User: The target is an ABC transporter ATP-binding protein from the TACK group, and the binder is a 78-residue minibinder.

Target: MSLLLECIGLSKHFGGIPAVDDVTFRLQEKELKCIIGPNGAGKTTLLNLIAGLLKPEAGRIIFKGKDITGLSAHRRAKLGIARTFQLTTVFQKMNVYENLLIANSGRASILDLAETMGLGNKLDRKVSHLSYVDKKRLEIAMAVALNPTLLLLDEPFSGLSEDEIRELTVQIKDLSDKMTVLMIEHKISKVCDLAHRITVLNDGKIICDGKPDEALNDPTVRKVYWKYE

Starting design: MDLKKLKEKAREYLREESSSSYSEKVLKAIEEFLKIQEKGEIDAESLRKFLKSLSQEIAHLFYLVYSSVAQEFAVAEQ

Predicted complex (target, then binder):
């Protein structure tokens, strides 16, 4: 009933290096799940395979019961998979309202989109004058404006202070009540209070999939993070 | 971003659309936006006039295609 996304035996190589190596991955409806692991573990590659920005060399991707493996990123977006993208997709000389207007699918009010990410009082603010965290919030709001069933967040905490992460965590939690969220990050400590479940990747393979406390206490996970200290 | 490659990829995505009328309008919107960007002086008034010139359906398709292509080029830089 609740399975939204299933990746089955996914593989992707770059120059003979297995960036993603026989990965089977599941995501339930209305789940906030985080993929973590050290740099080079395959996190961004897996996210890009799901988004249709990369083609797998083996395996399948099932979304809402349909095989989407051969579909373009554009078609996957129309099916309800939205991904945050770096600041290059944000129109910096326009205000917050105007950015949200261009992204809006027509199913939500601009004020509601802005308030979801704490931007309700900044609609007239020029994007180039926003703080870095508020630019991150706008990127997420523009992805939400596509009215997704599955929202993909690519390292949303990168470059933020601890106070800024705490603020953004509240907003991401609120989003997870309305849609399924898949998020990649580097450190378990940043997501253990946020994620319902965590998948740990290392060298292109899943080494743990469970609740946050199970991942924190997993001996294989500890060896991986301890080794890269 | 290479503007010629962006146009080529956008046309590829738009071949997947069921309406050729919307596809042509979206291609024109992308070309107009790129001309505004190419001049190097994007101001808010020019962008507002551009957005107001589009129906909501065309604006949404424009953004969806543009963001998909931009993301694809960013991934290719890895």
């Amino acid at each position: 009933m609740s399975l939204l996304l299933e990746c089955i035996g996914l593989s992707k190589h770059f120059g003979g290096i297995p960036a993603v190596d026989d990965v089977t991955f599941r995501l339930q409806e209305k789940e906030l799940k985080c993929i973590i692991g050290p740099n080079g573990a395959g996190k961004t590659t897996l996210l890009n395979l799901i988004a249709g920005l990369l083609k797998p060399e083996a395996g399948r991707i099932i979304f809402k019961g349909k095989d989407i493996t051969g579909l373009s990123a554009h078609r996957r977006a129309k099916l309800g998979i939205a991904r945050t993208f770096q600041l290059t997709t944000v129109f910096q000389k326009m205000n917050v309202y105007e950015n949200l207007l261009i992204a809006n699918s027509g199913r939500a009010s601009i004020l509601d989109l802005a308030e979801t990410m704490g931007l309700g009082n900044k609609l007239d603010r020029k994007v180039s004058h926003l703080s870095y965290v508020d630019k991150k919030r706008l990127e997420i709001a523009m992805a939400v404006a596509l009215n997704p069933t599955l929202l993909l967040l690519d390292e949303p905490f990168s470059g933020l202070s601890e106070d800024e992460i705490r603020e953004l965590t509240v907003q991401i939690k609120d989003l997870s009540d309305k849609m399924t969220v898949l998020m990649i990050e580097h450190k378990i400590s940043k997501v253990c209070d946020l994620a319902h479940r965590i998948t740990v990747l290392n060298d292109g393979k899943i080494i743990c999939d469970g609740k946050p406390d199970e991942a924190l206490n997993d001996p294989t996970v500890r060896k991986v993070y301890w080794k890269y200290e | 971003m290479d503007l010629k490659k962006l146009k080529e990829k956008a046309r590829e995505y738009l071949r997947e659309e069921s309406s050729s009328s919307y596809s042509e309008k979206v291609l024109k919107a992308i070309e107009e936006f790129l001309k505004i960007q190419e001049k190097g002086e994007i101001d808010a008034e020019s962008l507002r006039k551009f957005l107001k010139s589009l129906s909501q359906e065309i604006a949404h398709l424009f953004y969806l295609v543009y963001s998909s292509v931009a993301q694809e080029f960013a991934v290719a830089e890895q």

How does the design sit?

Advisor: All structures and binding effects here are predicted; none are measured. The binder's fourth helix carries most of the interface. Its Tyr63 nestles among target Phe91, Ile102, Ala103, Met142 and Leu146, while its Gln71, Ala74 and Val75 cover target Leu53, Leu54 and Phe85. Helix 3 lies against target Met94, Glu98 and Ile102. Binder Tyr13, Glu16 and Glu17, in and just after helix 1, meet a polar, basic patch of target Ser72, His74, Arg75 and Lys78. Each mutant is compared with the parent, the best design so far.

User: What do R48K and S68K do?

Advisor: The mutant is about level with the parent in the prediction and is not kept. In helix 3, binder Arg48 forms a salt bridge with target Glu98, whereas Lys48 rests on target Leu101. Binder position 68 leaves target His74 and only grazes Leu53 and Phe85. The binder sits differently, so these changes need not be local effects.

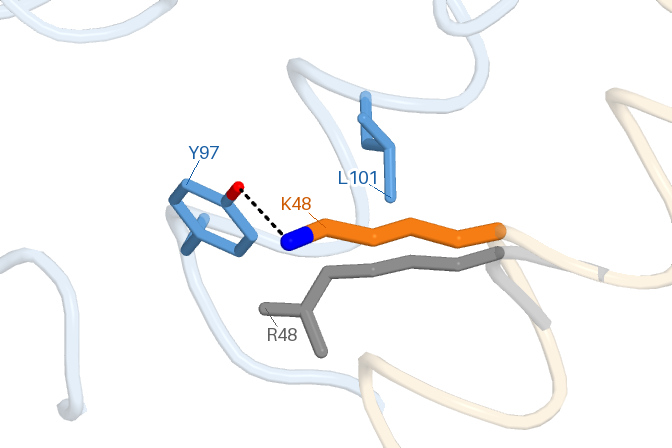
R48K near target Tyr97 and Leu101, with the old binder laid onto the new pose, the old side chain gray, the new orange and target residues blue. Only one of the repeated predictions is pictured each time, with dashes for its possible hydrogen bonds; some don't hold up in repeat predictions, and the text doesn't count them.

User: And E16K with V65A?

Advisor: This is a poorer predicted binder. Binder Glu16 hydrogen-bonds to target Ser72 and lies against Arg75, but Lys16 finds no lasting partner, plausibly because a positive charge suits this basic patch badly. Binder position 65 only brushes target His74 either way.

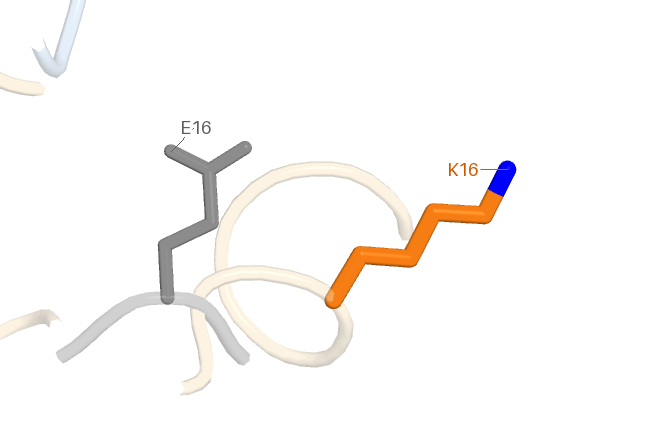
E16K, with the old binder laid onto the new pose and no target residue near enough to draw.

User: What about L47R, L51N and Q71E?

Advisor: The mutant comes out far behind in the prediction. In the parent, binder Leu47 and Leu51 cover target Met94, with Leu51 also reaching Ile102, and binder Gln71 lies on target Leu53 and Phe85. Added charge and polarity probably suit these hydrophobic surfaces poorly, but no reliable pose emerges to show it.

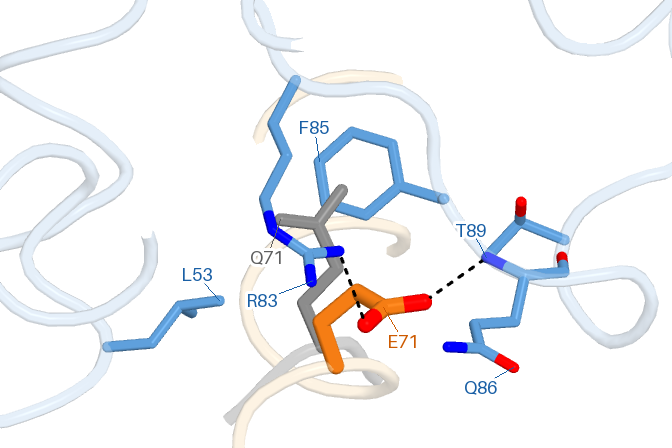
Q71E with target Leu53, Arg83 and Phe85.

User: How do H60Y and Y63V fare?

Advisor: They underperform in silico, and the binder's placement becomes uncertain. Valine is probably too short to fill the hydrophobic pocket that holds binder Tyr63. However, binder His60, which touches target Ser105, changes too and may share the blame.

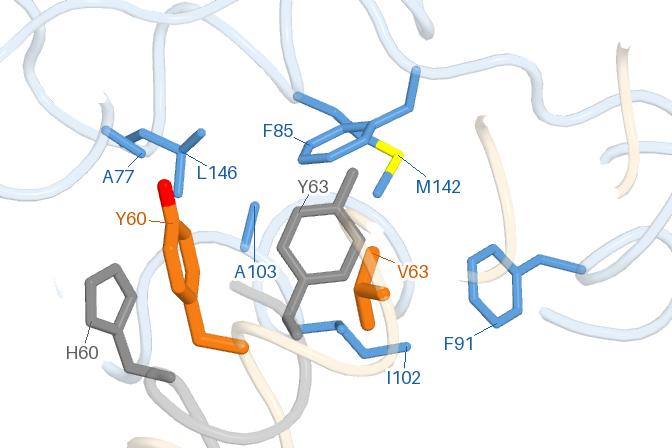
Y63V and H60Y with target Phe91, Ile102, Met142 and Leu146.

User: What happens with Y22F and E41D?

Advisor: Predicted binding is about unchanged, so the parent stays. Binder position 22, in helix 2, has no stable target contact either way, and loop position 41 loses a faint touch on target Lys93. The pose shifts, adding packing on target Phe91, Met94 and Ile102 but losing hydrogen bonds to Ser72 and Lys93, perhaps an even trade.

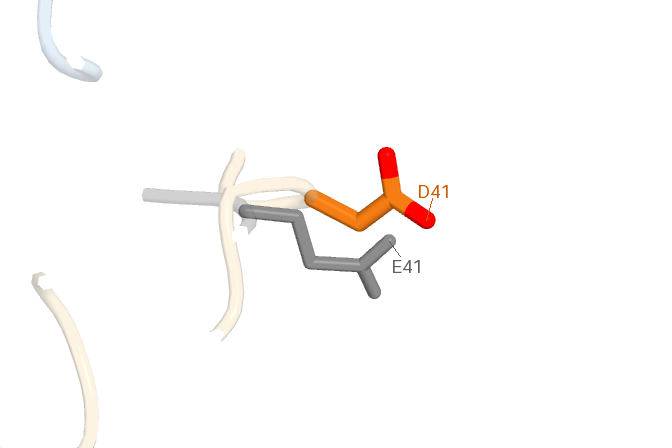
E41D, with the old binder overlaid on the new pose and no target residue within drawing range.

User: And Y13V with A70K?

Advisor: The pair is computed to be roughly neutral and is dropped. Binder Val13 keeps the tyrosine's contact with target His74 but not Ser72. Binder Lys70 hydrogen-bonds to the backbone of target Thr88, where alanine only skims target Phe85. Gains and losses may cancel.

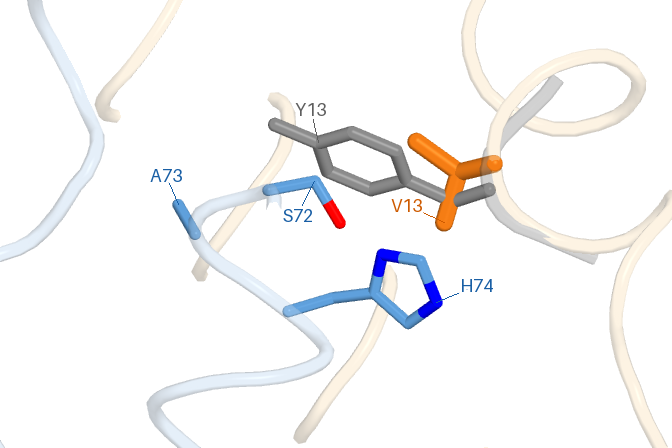
Y13V with target Ser72, Ala73 and His74.

User: What do A59M and L64F give?

Advisor: Together they are computed to be unfavorable. In helix 4, Met59 presses on target Ile102, which alanine hardly reaches. Binder Phe64 keeps target His74 and Ala77 but loses the leucine's contacts with Lys78 and Leu146, and binder Tyr63 also loses Leu146. The rigid ring may fit poorly beside the pocket.

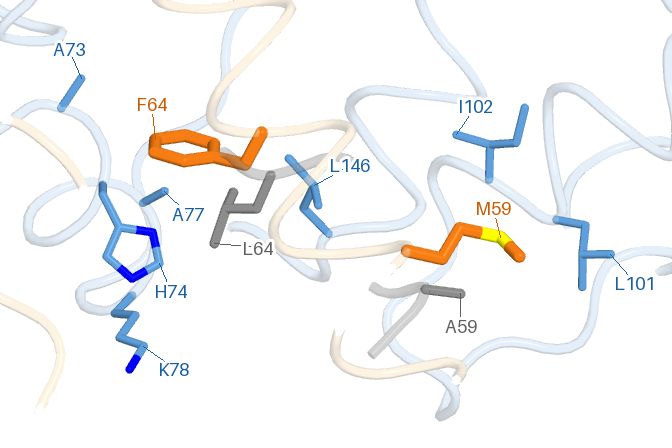
L64F and A59M with target His74, Ala77, Lys78, Ile102 and Leu146.

User: How about A59I with E72D?

Advisor: This mutant comes out behind in the prediction. The parent's Ala59 and Glu72 only graze target Ile102 and Leu53, respectively, and the mutant has no dependable pose, so the contacts do not explain the loss.

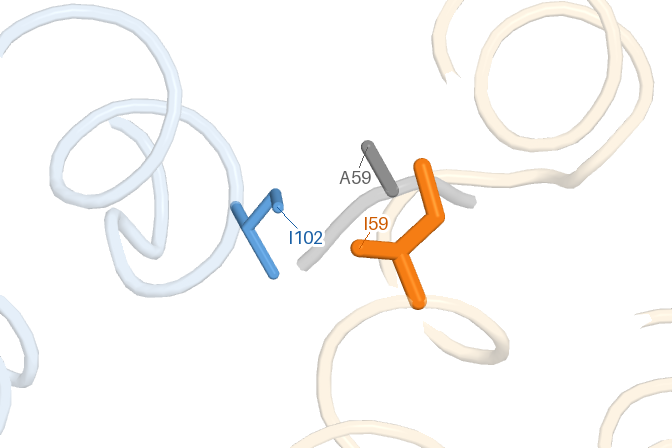
A59I beside target Ile102.

User: And A44G with A59M?

Advisor: This is a better predicted binder and becomes the parent. Binder Met59 extends over target Leu101 and Ile102, and binder Tyr63 gains hydrogen bonds to target Thr89, though binder Ile42 loses its backbone bond to target Lys93. Position 44, in helix 3, still only brushes Lys93. A flexible side chain covering hydrophobic surface is the likelier cause, but neither mutation appears alone.

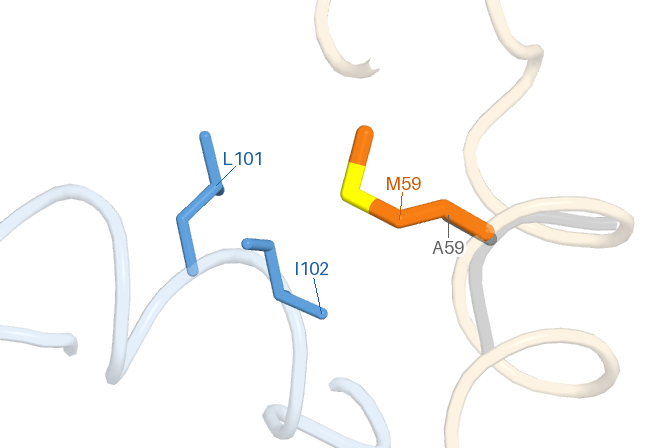
A59M with target Leu101 and Ile102.

User: What do E17A and Q71D do?

Advisor: They underperform badly in silico. Binder Ala17 gives up the glutamate's salt bridge to target Lys78 and hydrogen bond to His74. Binder Asp71 still touches target Leu53 and Phe85, but loses the hydrogen bond that this parent's Gln71 makes to the backbone of target Arg83. Removing a paired charge and placing another on hydrophobic surface could both be costly.

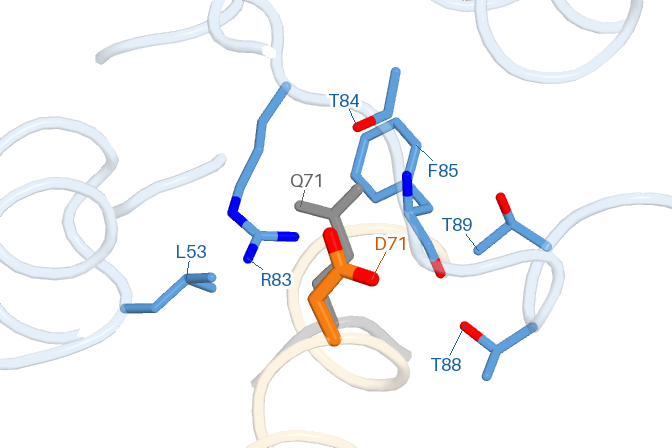
Q71D with target Leu53, Arg83 and Phe85.

User: What about G44D and Y66N?

Advisor: The mutant is a far poorer predicted binder, with no trustworthy pose. The parent's Tyr66 leans on target Phe91, an aromatic contact that a small, polar asparagine probably cannot replace. Binder Gly44 hardly touches target Lys93, and the effect of aspartate there is unclear.

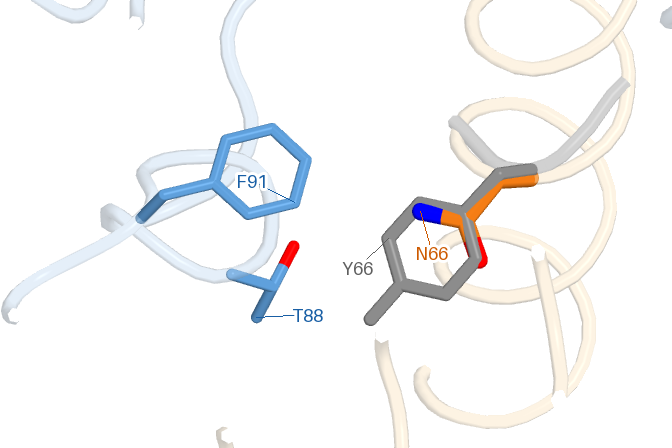
Y66N with target Thr88 and Phe91.

User: How do E17H and L47I fare?

Advisor: They fall far behind in the prediction. Binder His17 still touches target Lys78, but without the salt bridge or the hydrogen bond to target His74. Binder Ile47 contacts target Met94, as leucine does. Both mutants lacking Glu17 suffer heavily, which suggests its carboxylate matters, although each carries another mutation.

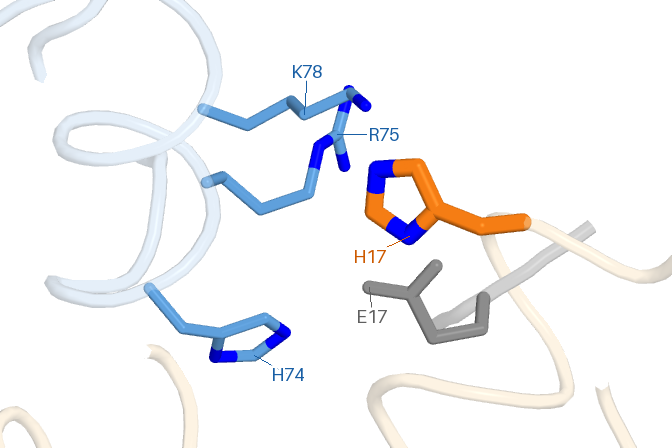
E17H with target His74, Arg75 and Lys78.

User: And Y13H with E16W?

Advisor: The pair is computed to be unfavorable. Binder His13 stays on target His74 and binder Trp16 on target Arg75, but both positions let go of target Ser72. As with E16K, losing the glutamate's hydrogen bond may contribute, though the Y22F and E41D mutant loses it without a net predicted cost.

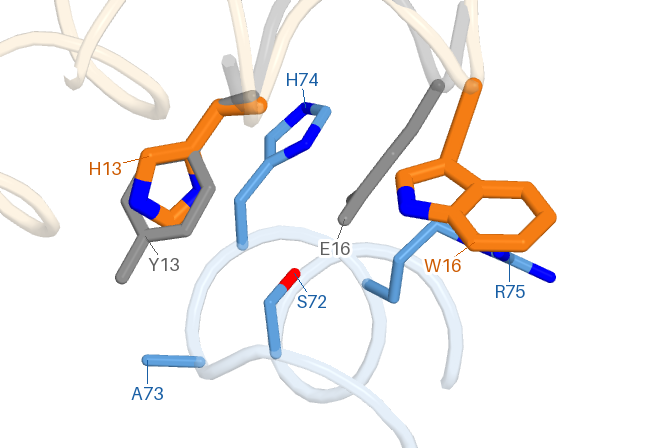
Y13H and E16W with target Ser72, His74 and Arg75.

User: What happens with G44A and L64M?

Advisor: The mutant roughly ties with the parent in silico and is not kept. Binder position 64 trades target Leu146 for Ala77 and Lys78, and binder His60 gains a hydrogen bond to the backbone of target Ala103. The restored binder Ala44 only skims target Lys93 and Met94. Packing seems to move more than grow.

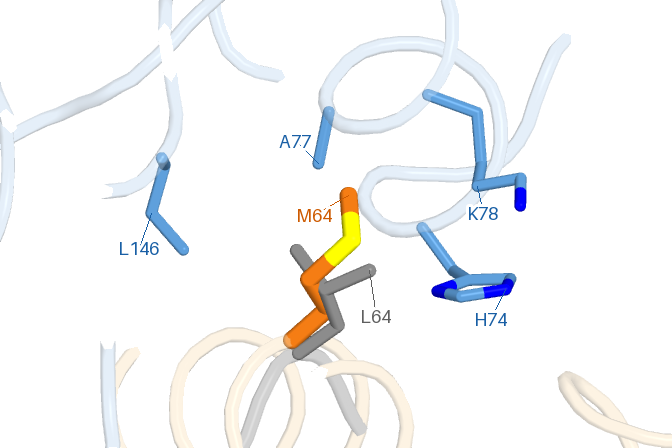
L64M with target His74, Ala77, Lys78 and Leu146.

User: What about L51F and Q71M?

Advisor: This mutant outperforms the parent in silico and replaces it. Binder Phe51 keeps the leucine's contacts with target Met94 and Ile102 and adds Phe91. Binder Met71 lies on target Leu53, Arg83 and Phe85 without the glutamine's hydrogen bond, so that bond seems dispensable. Binder His60 also gains contacts with target Ala103 and Asn104. Better hydrophobic coverage at either mutated site could explain the gain.

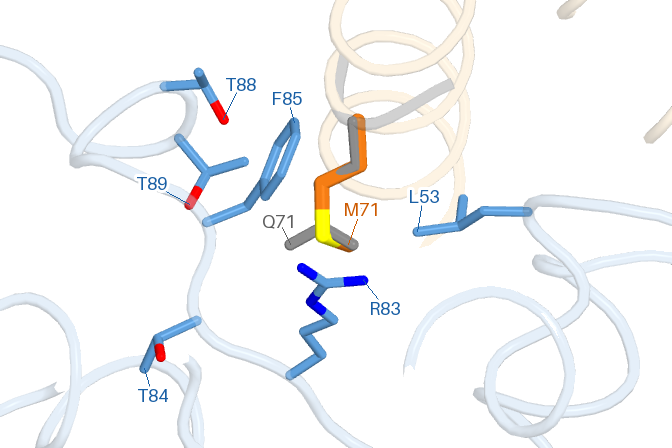
Q71M with target Leu53, Arg83 and Phe85.

User: And L64M, S68L and A70V?

Advisor: They come out ahead in the prediction, and all are kept. Binder Met64 again exchanges target Leu146 for Ala77 and Lys78. Binder Leu68 meets target Ala73 and His74, as serine does, but offers more nonpolar surface, while binder Val70, like alanine, only grazes target Thr88. Binder Tyr13, Glu16 and Glu17 all gain interactions with target His74. Since L64M is about neutral alongside G44A, Leu68 is a plausible contributor, though it is not isolated.

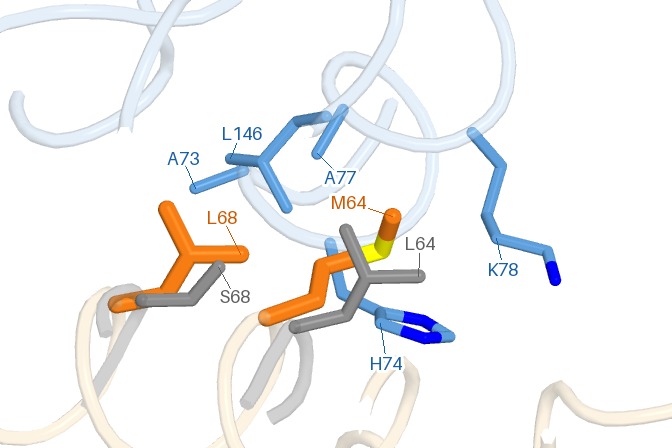
S68L and L64M with target Ala73, His74, Ala77, Lys78 and Leu146.

User: Which design is best overall?

Advisor: That mutant, a far better predicted binder than the start, with a confidently modelled interface. It carries A44G, L51F, A59M, L64M, S68L, A70V and Q71M.

Final design: MDLKKLKEKAREYLREESSSSYSEKVLKAIEEFLKIQEKGEIDGESLRKFFKSLSQEIMHLFYMVYSLVVMEFAVAEQ

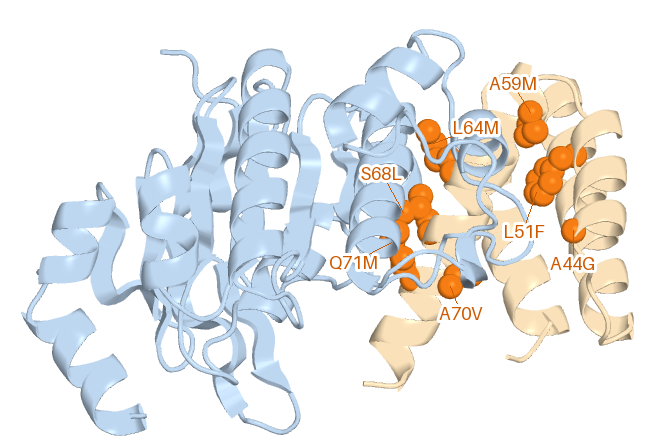
The whole final complex, with the target pale blue, the binder pale orange and side chains that differ from the start as orange spheres.

User: What does this target want from a binder?

Advisor: The predictions favor a broad hydrophobic face with an acidic edge, though the mutations come in groups, so individual roles are inferred. At the center, binder Tyr63 fills the pocket around target Phe91 and Ile102 while hydrogen-bonding to Thr89. Around it, they favor nonpolar or aromatic binder residues: Leu47, Phe51, Met59 and probably Tyr66. Along helix 4, leucine or methionine suits position 64, leucine suits 68, and Met71 and Val75 cover target Leu53 and Phe85. At the edge, binder Glu16 and especially Glu17 complement target Ser72, His74, Arg75 and Lys78.

The predictions argue against replacing those glutamates, shrinking binder Tyr63 or Tyr66, or placing polar residues at 47 and 51, an acid at 71 or phenylalanine at 64. They favor added bulk where it extends nonpolar packing and leaves the acidic edge intact.